The target was the peptidase C4 domain of the Bean yellow mosaic virus genome polyprotein: SLSKIGGLRDYNPIAANVCLLENESAEYCDEIYGIGYGNVIITNQHLFRHNNGELTIKSKHGTFKCKNTCALKLLPIEGHDLLLIQMPKDFPVFPQKLRFREPTHEDKIVLVSTNFQEKSFSSVVSESSNISRVKQANFFKHWISTVAGQCGNPMVSTKDGFIVGIHSLTAVSGDLNVFTSIPPNFEDEVLKQMSKKSWCCGWKLNMSQIGWDGIKIVD

The starting design was a 73-residue minibinder: MTDRERIRAIREEIRAAERRSPEAGREAADRYRPELFELARRIAEELSRPSRRRQPPPIVDLLGDDGLLLFLN

This is the structural model for those sequences.
Amino acid sequence: SLSKIGGLRDYNPIAANVCLLENESAEYCDEIYGIGYGNVIITNQHLFRHNNGELTIKSKHGTFKCKNTCALKLLPIEGHDLLLIQMPKDFPVFPQKLRFREPTHEDKIVLVSTNFQEKSFSSVVSESSNISRVKQANFFKHWISTVAGQCGNPMVSTKDGFIVGIHSLTAVSGDLNVFTSIPPNFEDEVLKQMSKKSWCCGWKLNMSQIGWDGIKIVD
Amino acid sequence: MTDRERIRAIREEIRAAERRSPEAGREAADRYRPELFELARRIAEELSRPSRRRQPPPIVDLLGDDGLLLFLN
Repeated sequence: SLSKIGGLRDYNPIAANVCLLENESAEYCDEIYGIGYGNVIITNQHLFRHNNGELTIKSKHGTFKCKNTCALKLLPIEGHDLLLIQMPKDFPVFPQKLRFREPTHEDKIVLVSTNFQEKSFSSVVSESSNISRVKQANFFKHWISTVAGQCGNPMVSTKDGFIVGIHSLTAVSGDLNVFTSIPPNFEDEVLKQMSKKSWCCGWKLNMSQIGWDGIKIVD
Repeated sequence: MTDRERIRAIREEIRAAERRSPEAGREAADRYRPELFELARRIAEELSRPSRRRQPPPIVDLLGDDGLLLFLN
């Protein structure tokens, strides 16, 4: 868990691992946040809702461009808007001290992010919010204002400093947001699941993989 | 009234129907559904106007919370 100083929890260790991801091709540019953990980046499955382009990653360690996207291993987490990306060996390695668990209905959460606007990087931490599970899905409502950012940012329990989800969806009404939860046993199973085969260039997002039985894409 | 204010007003009417019965809530949500999607489409179009090859965000229907439409992004 994260330490407290003067009754305030220090979220800097989480913010330090936040990355900004850009998937850009000739026709599309999708930009969201992610969380570094060792040589893995944790982000939303929907980063790749279009075909893969060039992947650019901005972090405290600088800007990294993935020139060989076929070397990446992708592990979509079934039933969640979660994707694990295993980066090649020349990508900077992040500390593996962050903790992950399922949210509970009693959790209060903050959104933690990083401001990348200048050469310095600064933590962004929101006010806290209660949460409420979306019926029939692995998603939770939260009411944190949008000042803190976009999809992919960690939702962190104020109880113990564990990451319990990442931001995923925004209400059209503008009065609430939705995060995708961390599944049970995530820490113990992440590396085991990373050993399974996945694709970098040929994988196509199927919205049913996210487990959106209570969520329907309408086009 | 803004499009978002109208959406919130519709959601309140759906909630009021739900308090009478679950069936009344679903019926109200179904009745408002075309208007809700039109309002959402207009907002999505406005969000896509800034530059850089942006596409309007997809609209996600959150079943089990009638009248709640979400953007994917």

The site was a groove bordered by two target strands. Binder residues 59 to 63 paired with the target backbone from Gly214 to Val218, while binder residues 69 to 71 ran along target Leu169 to Val172, placing binder Leu72 against target His46, Leu169, Met207 and Trp212. The binder's first helix rested on the target loop around Ser173, and an arginine-rich binder loop reached target Glu22 and Glu24. All structures and binding outcomes here are computational predictions, and none was measured. Each step was made on the best design so far, called the parent, and compared with it.

The first step, Arg53Leu, was expected to help slightly and gave the new parent. In the binder's loop, arginine had formed a salt bridge with target Glu24 and hydrogen bonds to the backbone of Ser25 and Ala26. Leucine made no lasting contact with the target. The contacts did not explain the gain, but they suggested that these polar interactions were dispensable.

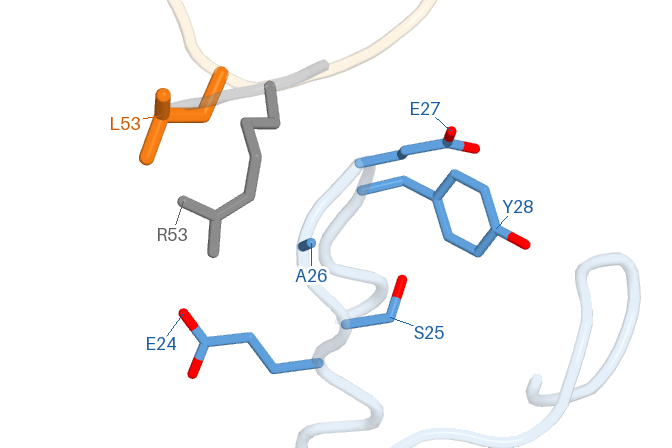
Arg53Leu beside target Glu24 to Tyr28, with the old side chain in gray, the new one in orange and target residues in blue. These views use one predicted model apiece and draw its polar contacts as dashes; the text follows the consensus of the predictions, so the two can differ.

Leu69Tyr left the modelled interface about as good as before and was not kept. On the binder's second strand, tyrosine lay against target Val172 and bonded to its backbone just as leucine had, so the larger ring found no new partner. Elsewhere, the binder's loop gained a backbone bond to target Cys29, while its first strand lost those to target Gly214 and Lys216.

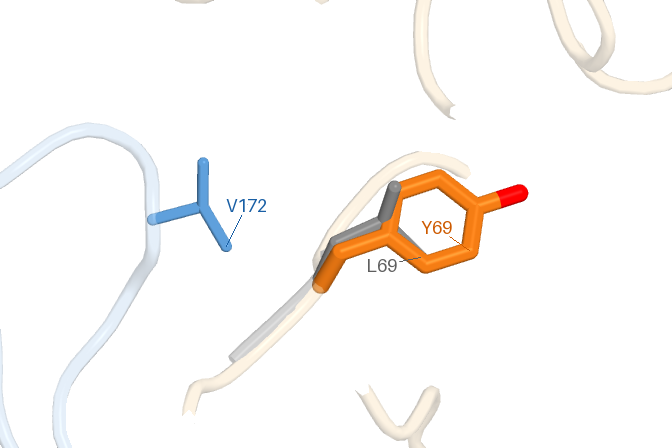
Leu69Tyr next to target Val172.

Pro22Asp/Phe37Leu/Leu70Phe was computed to be neutral, and the parent stayed. Phenylalanine at strand position 70 kept leucine's contacts with target Leu169 to Ala171 and Val178 and also reached Leu176. In the second helix, however, the smaller Leu37 only grazed target Val218, and position 22 had no regular partner in either form. Added packing in one place may have offset its loss in another.

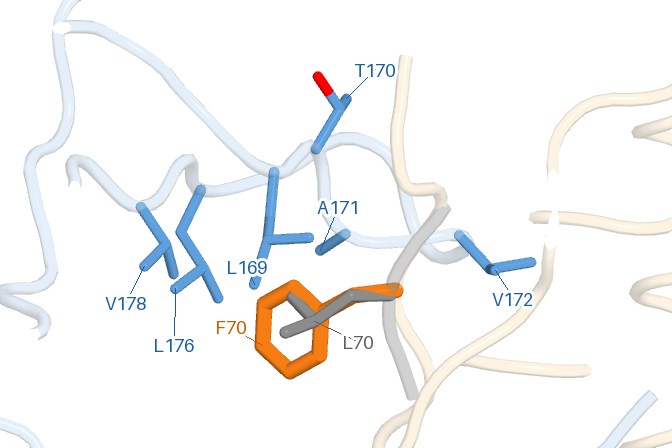
Leu70Phe among target Leu169 to Val172, Leu176 and Val178.

With Phe37Leu/Leu63Glu/Leu70Met, the modelled interface neither improved nor deteriorated, and nothing was carried forward. Binder Leu37 held on to target Val218 this time, Glu63 added a salt bridge to target Lys135, and the flexible Met70 extended to target Leu176 and Asn177. Binder Leu62 lost touch with target Ile215. A complementary charge and a longer reach thus brought no net benefit in this combination.

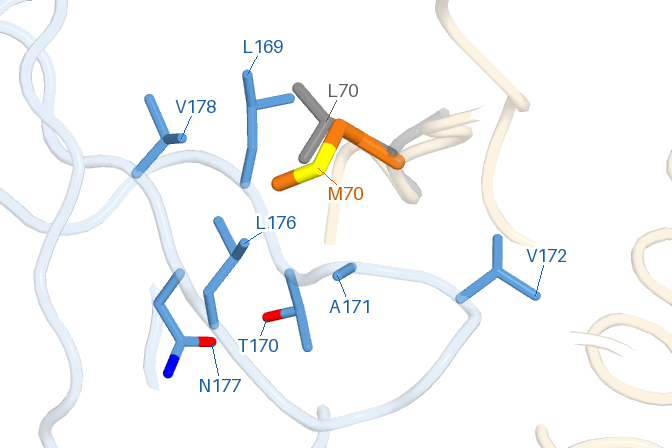
Leu70Met with target Leu169 to Val172 and Leu176 to Val178.

Phe71Val was expected to hurt and was rejected. Valine preserved the second strand's backbone bond to target Thr170, but its short side chain lay on Thr170, whereas the ring had reached Val172. Binder Leu69 also lost its packing on that target valine. Although valine generally suits a strand, it probably covered too little of this hydrophobic surface.

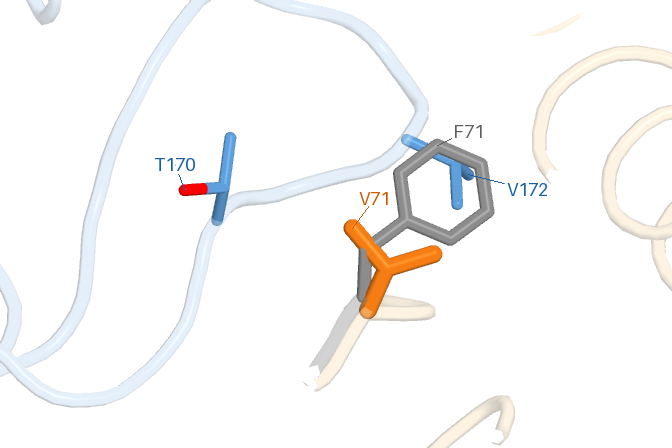
Phe71Val beside target Thr170 and Val172.

Leu72Met was computed to be probably unfavorable, so the parent was retained. Near the binder's C terminus, methionine still touched target His46, Leu169 and Trp212 but exchanged Met207 for Ile217. A more flexible side chain may cost more to hold in place, though such similar contacts offered no firm explanation.

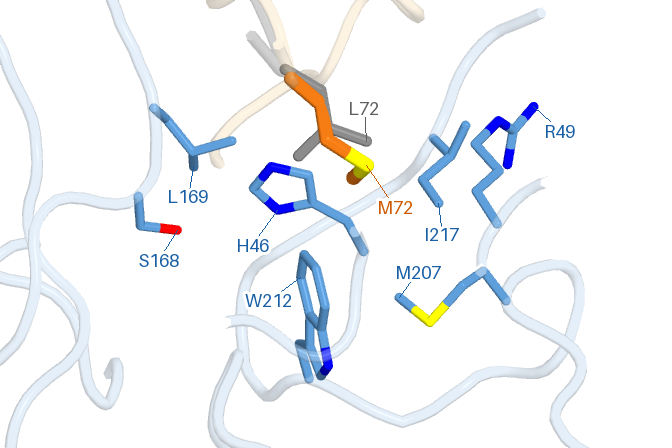
Leu72Met among target His46, Leu169, Met207, Trp212 and Ile217.

Val60Tyr made no appreciable difference to the prediction and was set aside. On the first strand, valine had touched target Leu169 and Ile215, and tyrosine added Met207, Lys216 and Ile217. At the same time, binder Leu72 lost target Leu169 and Met207. The two binder side chains appeared to compete for one hydrophobic patch, with the ring largely taking over surface that was already covered.

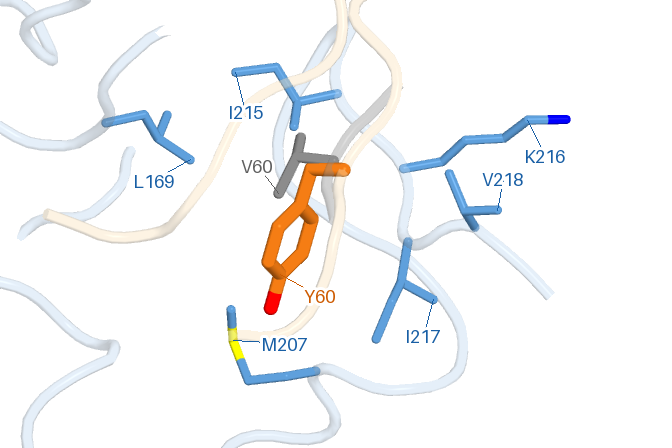
Val60Tyr against target Leu169, Met207 and Ile215 to Val218.

The modelled interface deteriorated sharply with Leu62Phe/Leu63Lys/Phe71Pro, which was discarded. Binder Phe62 reached beyond leucine's partners, target Val134 and Ile215, to residues including Phe139 and Leu169. However, the binder shifted, and positions 61, 63 and 71 lost their backbone bonds to target Lys216, Gly214 and Thr170, respectively. Binder Pro71 moved against target His46, Leu169 and Trp212. Proline has no amide hydrogen for strand pairing, which made it a plausible cause, although this step did not isolate it.

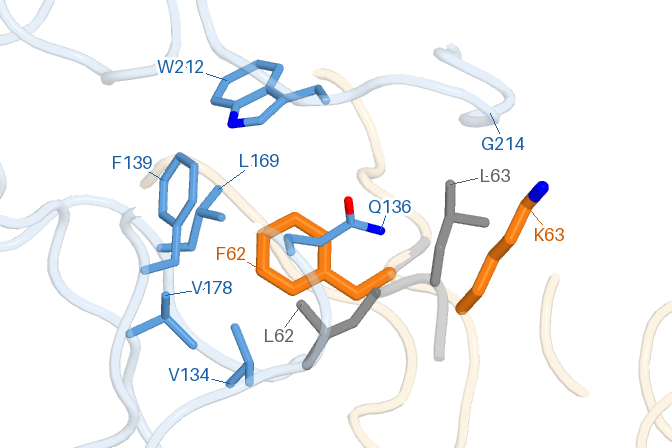
Leu62Phe and Leu63Lys near target Val134, Gln136, Phe139, Leu169, Trp212 and Gly214.

Ile7Val/Gln55His/Leu62Phe was computed to be favorable and became the parent. In the first helix, Val7 touched target Val172 as well as Ser173. In the loop, His55 stayed on target Tyr28 and added a hydrogen bond to the backbone of Glu27. Binder Phe62 offered a larger hydrophobic face to the same partners as leucine, target Val134 and Ile215. Nearby, binder Asp65 settled against target Val134 and Lys135, while binder Leu63 lost its contacts. No single replacement could be credited with the gain.

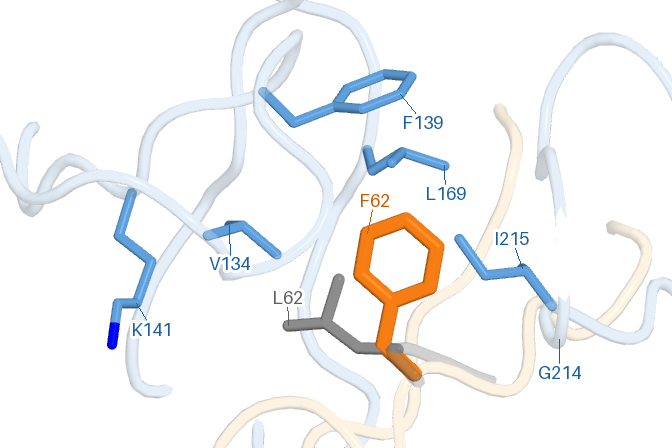
Leu62Phe with target Val134, Phe139, Leu169 and Ile215.

Leu63Lys/Leu69Tyr/Leu72Asn improved the modelled interface, and all three replacements were carried forward. Binder Lys63 regained the backbone bond to target Gly214, and the second strand slid by one residue along the target. Binder Tyr69 left target Val172 for the surface of Leu169, Thr170, Ala171 and Val178, previously held by binder Leu70, and binder Phe71 took the place of Leu72 against target His46 and Leu169.

Binder Asn72 entered a polar pocket, hydrogen bonding to target Thr146 and His167 and pairing its backbone with Gly149 and Ser168. An amide can both donate and accept hydrogen bonds, which suited these partners in a way that leucine's side chain could not. Leu69Tyr alone had been neutral in an earlier parent, so the benefit probably depended on the new alignment as a whole.

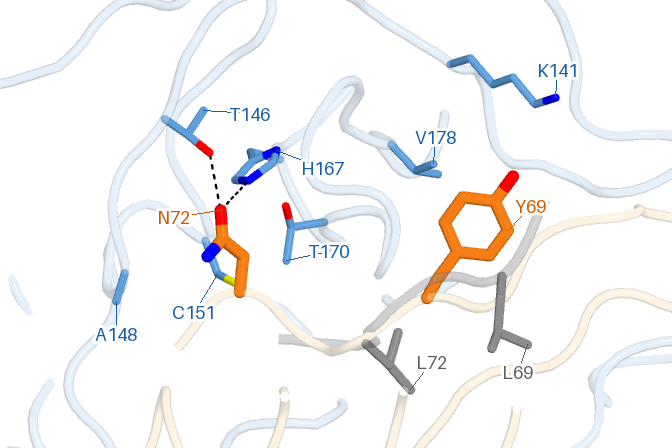
Leu72Asn and Leu69Tyr, with the old binder laid onto the new pose, near target Thr146, Cys151, His167, Thr170 and Val178.

Phe71Pro, now on its own, was expected to hurt greatly and was not adopted. Proline still touched target His46 and Leu169 but lost the ring's contact with Ile217, and binder Lys63 lost its backbone bond to target Gly214. Both designs containing this proline fared badly, probably because it filled less hydrophobic space and constrained the backbone in the groove.

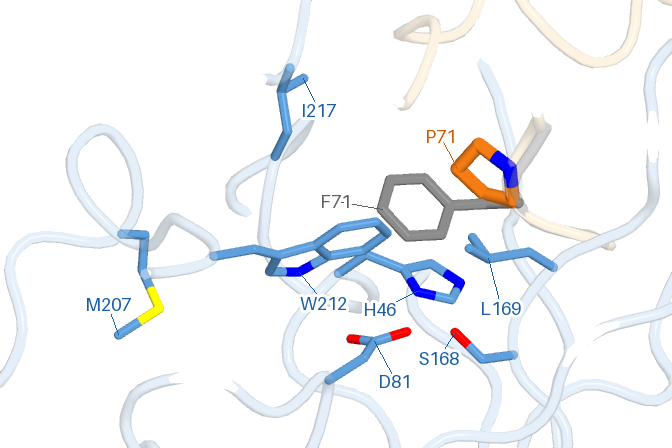
Phe71Pro among target His46, Leu169, Trp212 and Ile217.

Arg11Ser/Ile43Met/Val60Trp was computed to be strongly unfavorable and was dropped. The binder could no longer be placed reliably, so its new contacts were unknown. In the parent, Arg11 on the first helix had bonded to target Ser173 and Asp175, Ile43 on the second had only brushed target Val172, and Val60 had rested on target Leu169. Loss of the arginine's salt bridge or crowding by tryptophan could have been responsible.

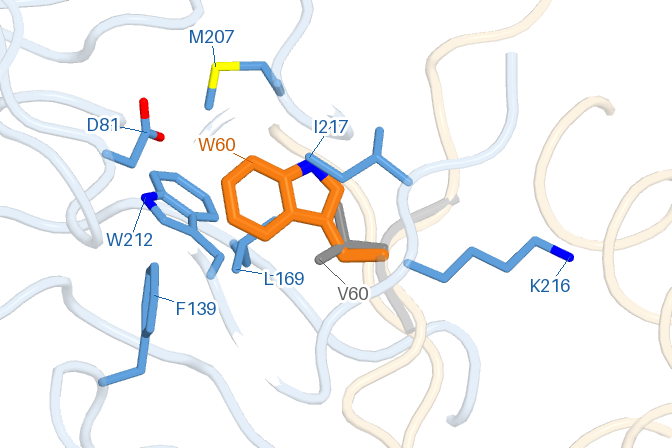
Val60Trp with target Phe139, Leu169, Met207, Trp212 and Ile217.

Ile59Trp/Tyr69Trp/Asn72Gln also caused a large deterioration in the modelled interface, leaving the parent in place. No dependable bound arrangement emerged. Binder Ile59 had paired with the backbone of target Val218, Tyr69 had covered the surface around target Val178, and Asn72 had occupied the polar pocket. Enlarging all three may have overfilled the groove, but their effects could not be separated.

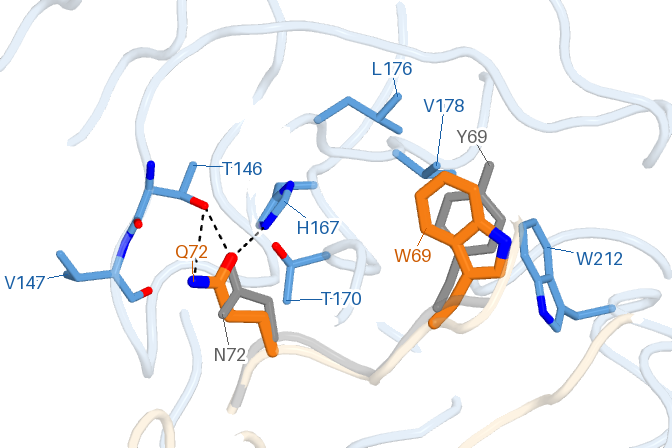
Asn72Gln and Tyr69Trp near target Thr146, His167, Thr170, Leu176 and Val178.

Val7Leu was expected to hurt, and valine was retained. Both side chains lay against target Val172 and Ser173, and the few changes elsewhere were added contacts, so the contact pattern did not account for the result. Leucine may simply have fitted less well where the first helix met the target loop.

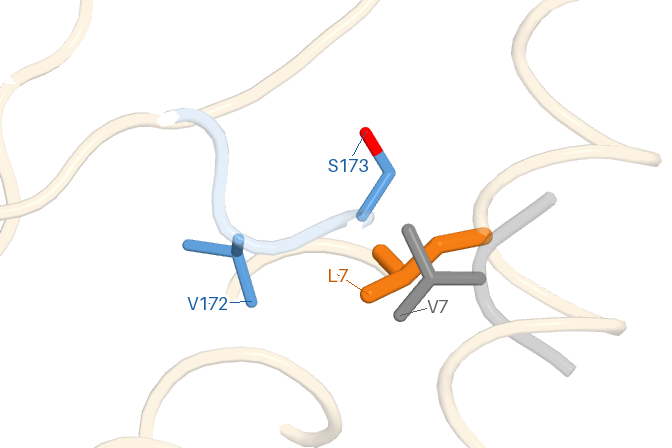
Val7Leu beside target Val172 and Ser173.

Ser21Gly was computed to be highly unfavorable and was rejected. Neither residue made steady contact with the target from this loop between the binder's helices. Even so, binder Arg11 lost its bonds to target Ser173 and Asp175, and binder Phe62 lost target Ala137. Glycine allows more backbone freedom and may have loosened the turn that positioned the first helix.

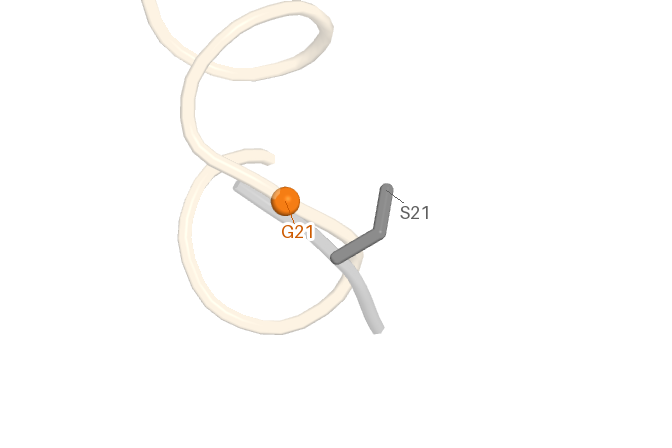
Ser21Gly, with no target residue close enough to be drawn.

The modelled interface deteriorated with Leu53Tyr/Phe62Leu/Asp65Tyr, and the parent stood. Binder Tyr53 gained a hydrogen bond to target Glu24 but lacked leucine's backbone bond to target Tyr28. The smaller Leu62 no longer reached target Ala137. In the loop between the binder's strands, Tyr65 leaned on target Lys135 in place of aspartate's salt bridge to target Lys141. Reduced packing and the missing charge pair were both plausible costs.

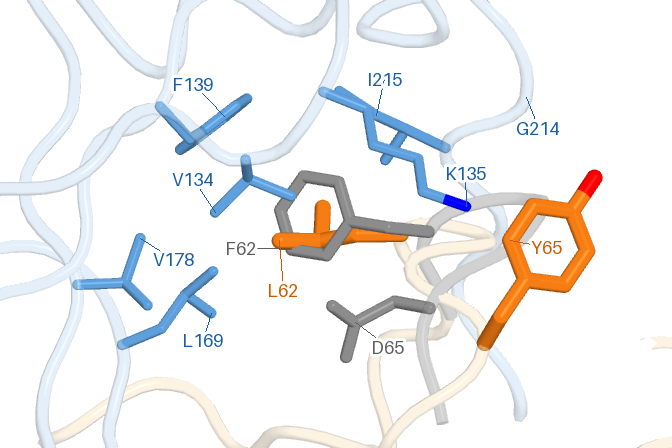
Phe62Leu and Asp65Tyr with target Val134, Lys135, Phe139, Leu169 and Ile215.

Ala40Phe/Leu53Val/Leu68Ala was expected to hurt severely and went no further. The prediction gave no trustworthy placement of the binder. In the parent, both Ala40 on the second helix and Leu68 just before the second strand had lain against target Val172, while Leu53 had paired with target Tyr28. A ring at 40 might have crowded that valine and alanine at 68 might have uncovered it, but neither was tested alone.

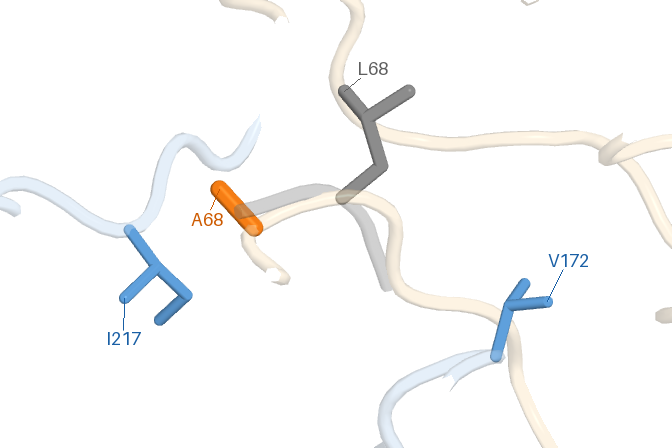
Leu68Ala with target Val172 and Ile217.

For His55Gln/Lys63Asp/Asn72Leu, the computed effect was very unfavorable, and the replacements were discarded. Binder Leu72 abandoned the polar pocket for target His46, Leu169 and Met207, and the binder shifted. Its Asp63 lost the backbone bond to target Gly214, Ile59 lost that to target Val218, and Gln55 scarcely reached target Tyr28. Leucine's return to its earlier patch supported the idea that an amide at 72 held the new alignment, though the other replacements may have shared in the loss.

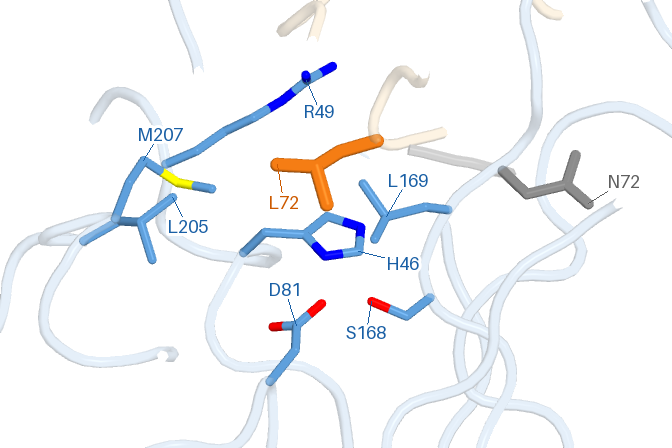
Asn72Leu, with the old binder laid onto the new pose, near target His46, Arg49, Leu169 and Met207.

Val60Ile/Lys63Pro/Asn72Gln was predicted to be about level with the parent and was not kept. Binder Gln72 preserved the bonds to target Thr146, His167, Gly149 and Ser168 and also lay against Val147 and Ala148. Binder Ile60 added target Ile217, while Pro63 still touched target Gly214 but lost the backbone bond. The pocket thus appeared to accept either amide, making the tryptophans the likelier problem in Ile59Trp/Tyr69Trp/Asn72Gln.

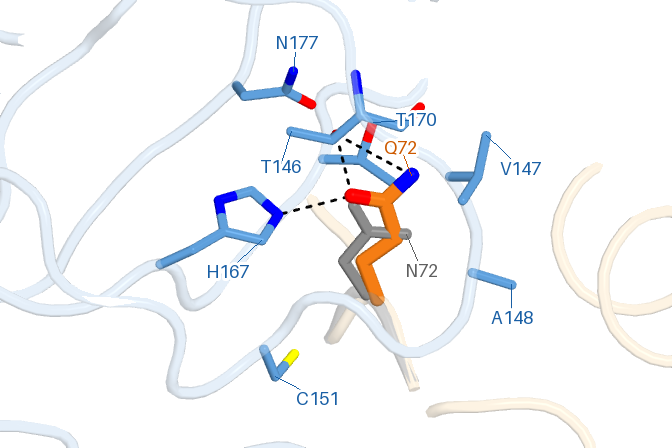
Asn72Gln among target Thr146 to Ala148, Cys151, His167 and Thr170.

The best design carried Ile7Val/Arg53Leu/Gln55His/Leu62Phe/Leu63Lys/Leu69Tyr/Leu72Asn, and its confidently modelled interface was greatly improved over the start: MTDRERVRAIREEIRAAERRSPEAGREAADRYRPELFELARRIAEELSRPSRLRHPPPIVDFKGDDGLYLFNN

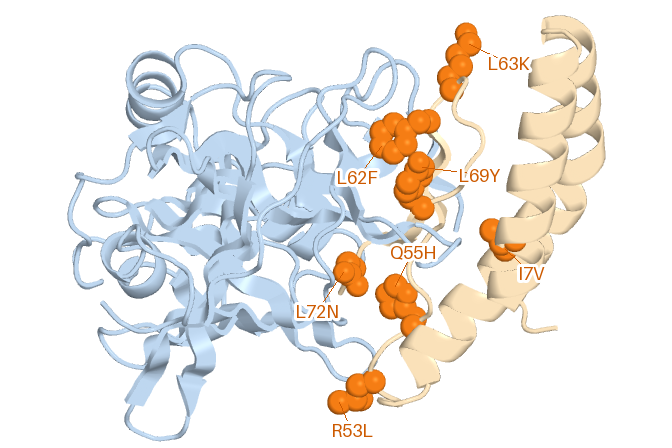
The whole final complex, with the target in pale blue, the binder in pale orange and side chains that differ from the start as orange spheres.

For this target, the predictions favored a binder that paired its backbone with both edges of the groove and placed an amide side chain at position 72 against target Thr146 and His167. Asparagine served there, and glutamine was tolerated in one combination. Aromatic residues carried the neighboring hydrophobic contacts: Phe71 against target His46, Leu169 and Ile217, Tyr69 beside target Ala171 and Val178, and Phe62 among target Val134, Phe139 and Ile215. Of these, Phe71 had the most direct support from single replacements. A modest hydrophobic residue sufficed at 60, and position 53 needed no salt bridge.

Around target Val172 and Ser173, the favored design had compact Val7 and Ala40 alongside Leu68. It also matched binder Arg11 to target Asp175 and binder Asp65 to target Lys141, although those charges were removed only together with other changes. The predictions argued against proline or valine at 71, leucine at 7, and glycine at 21 despite its distance from the target. Less directly, they disfavored tryptophans along the binder's strands and a return to a hydrophobic residue at 72 once the polar pocket was occupied.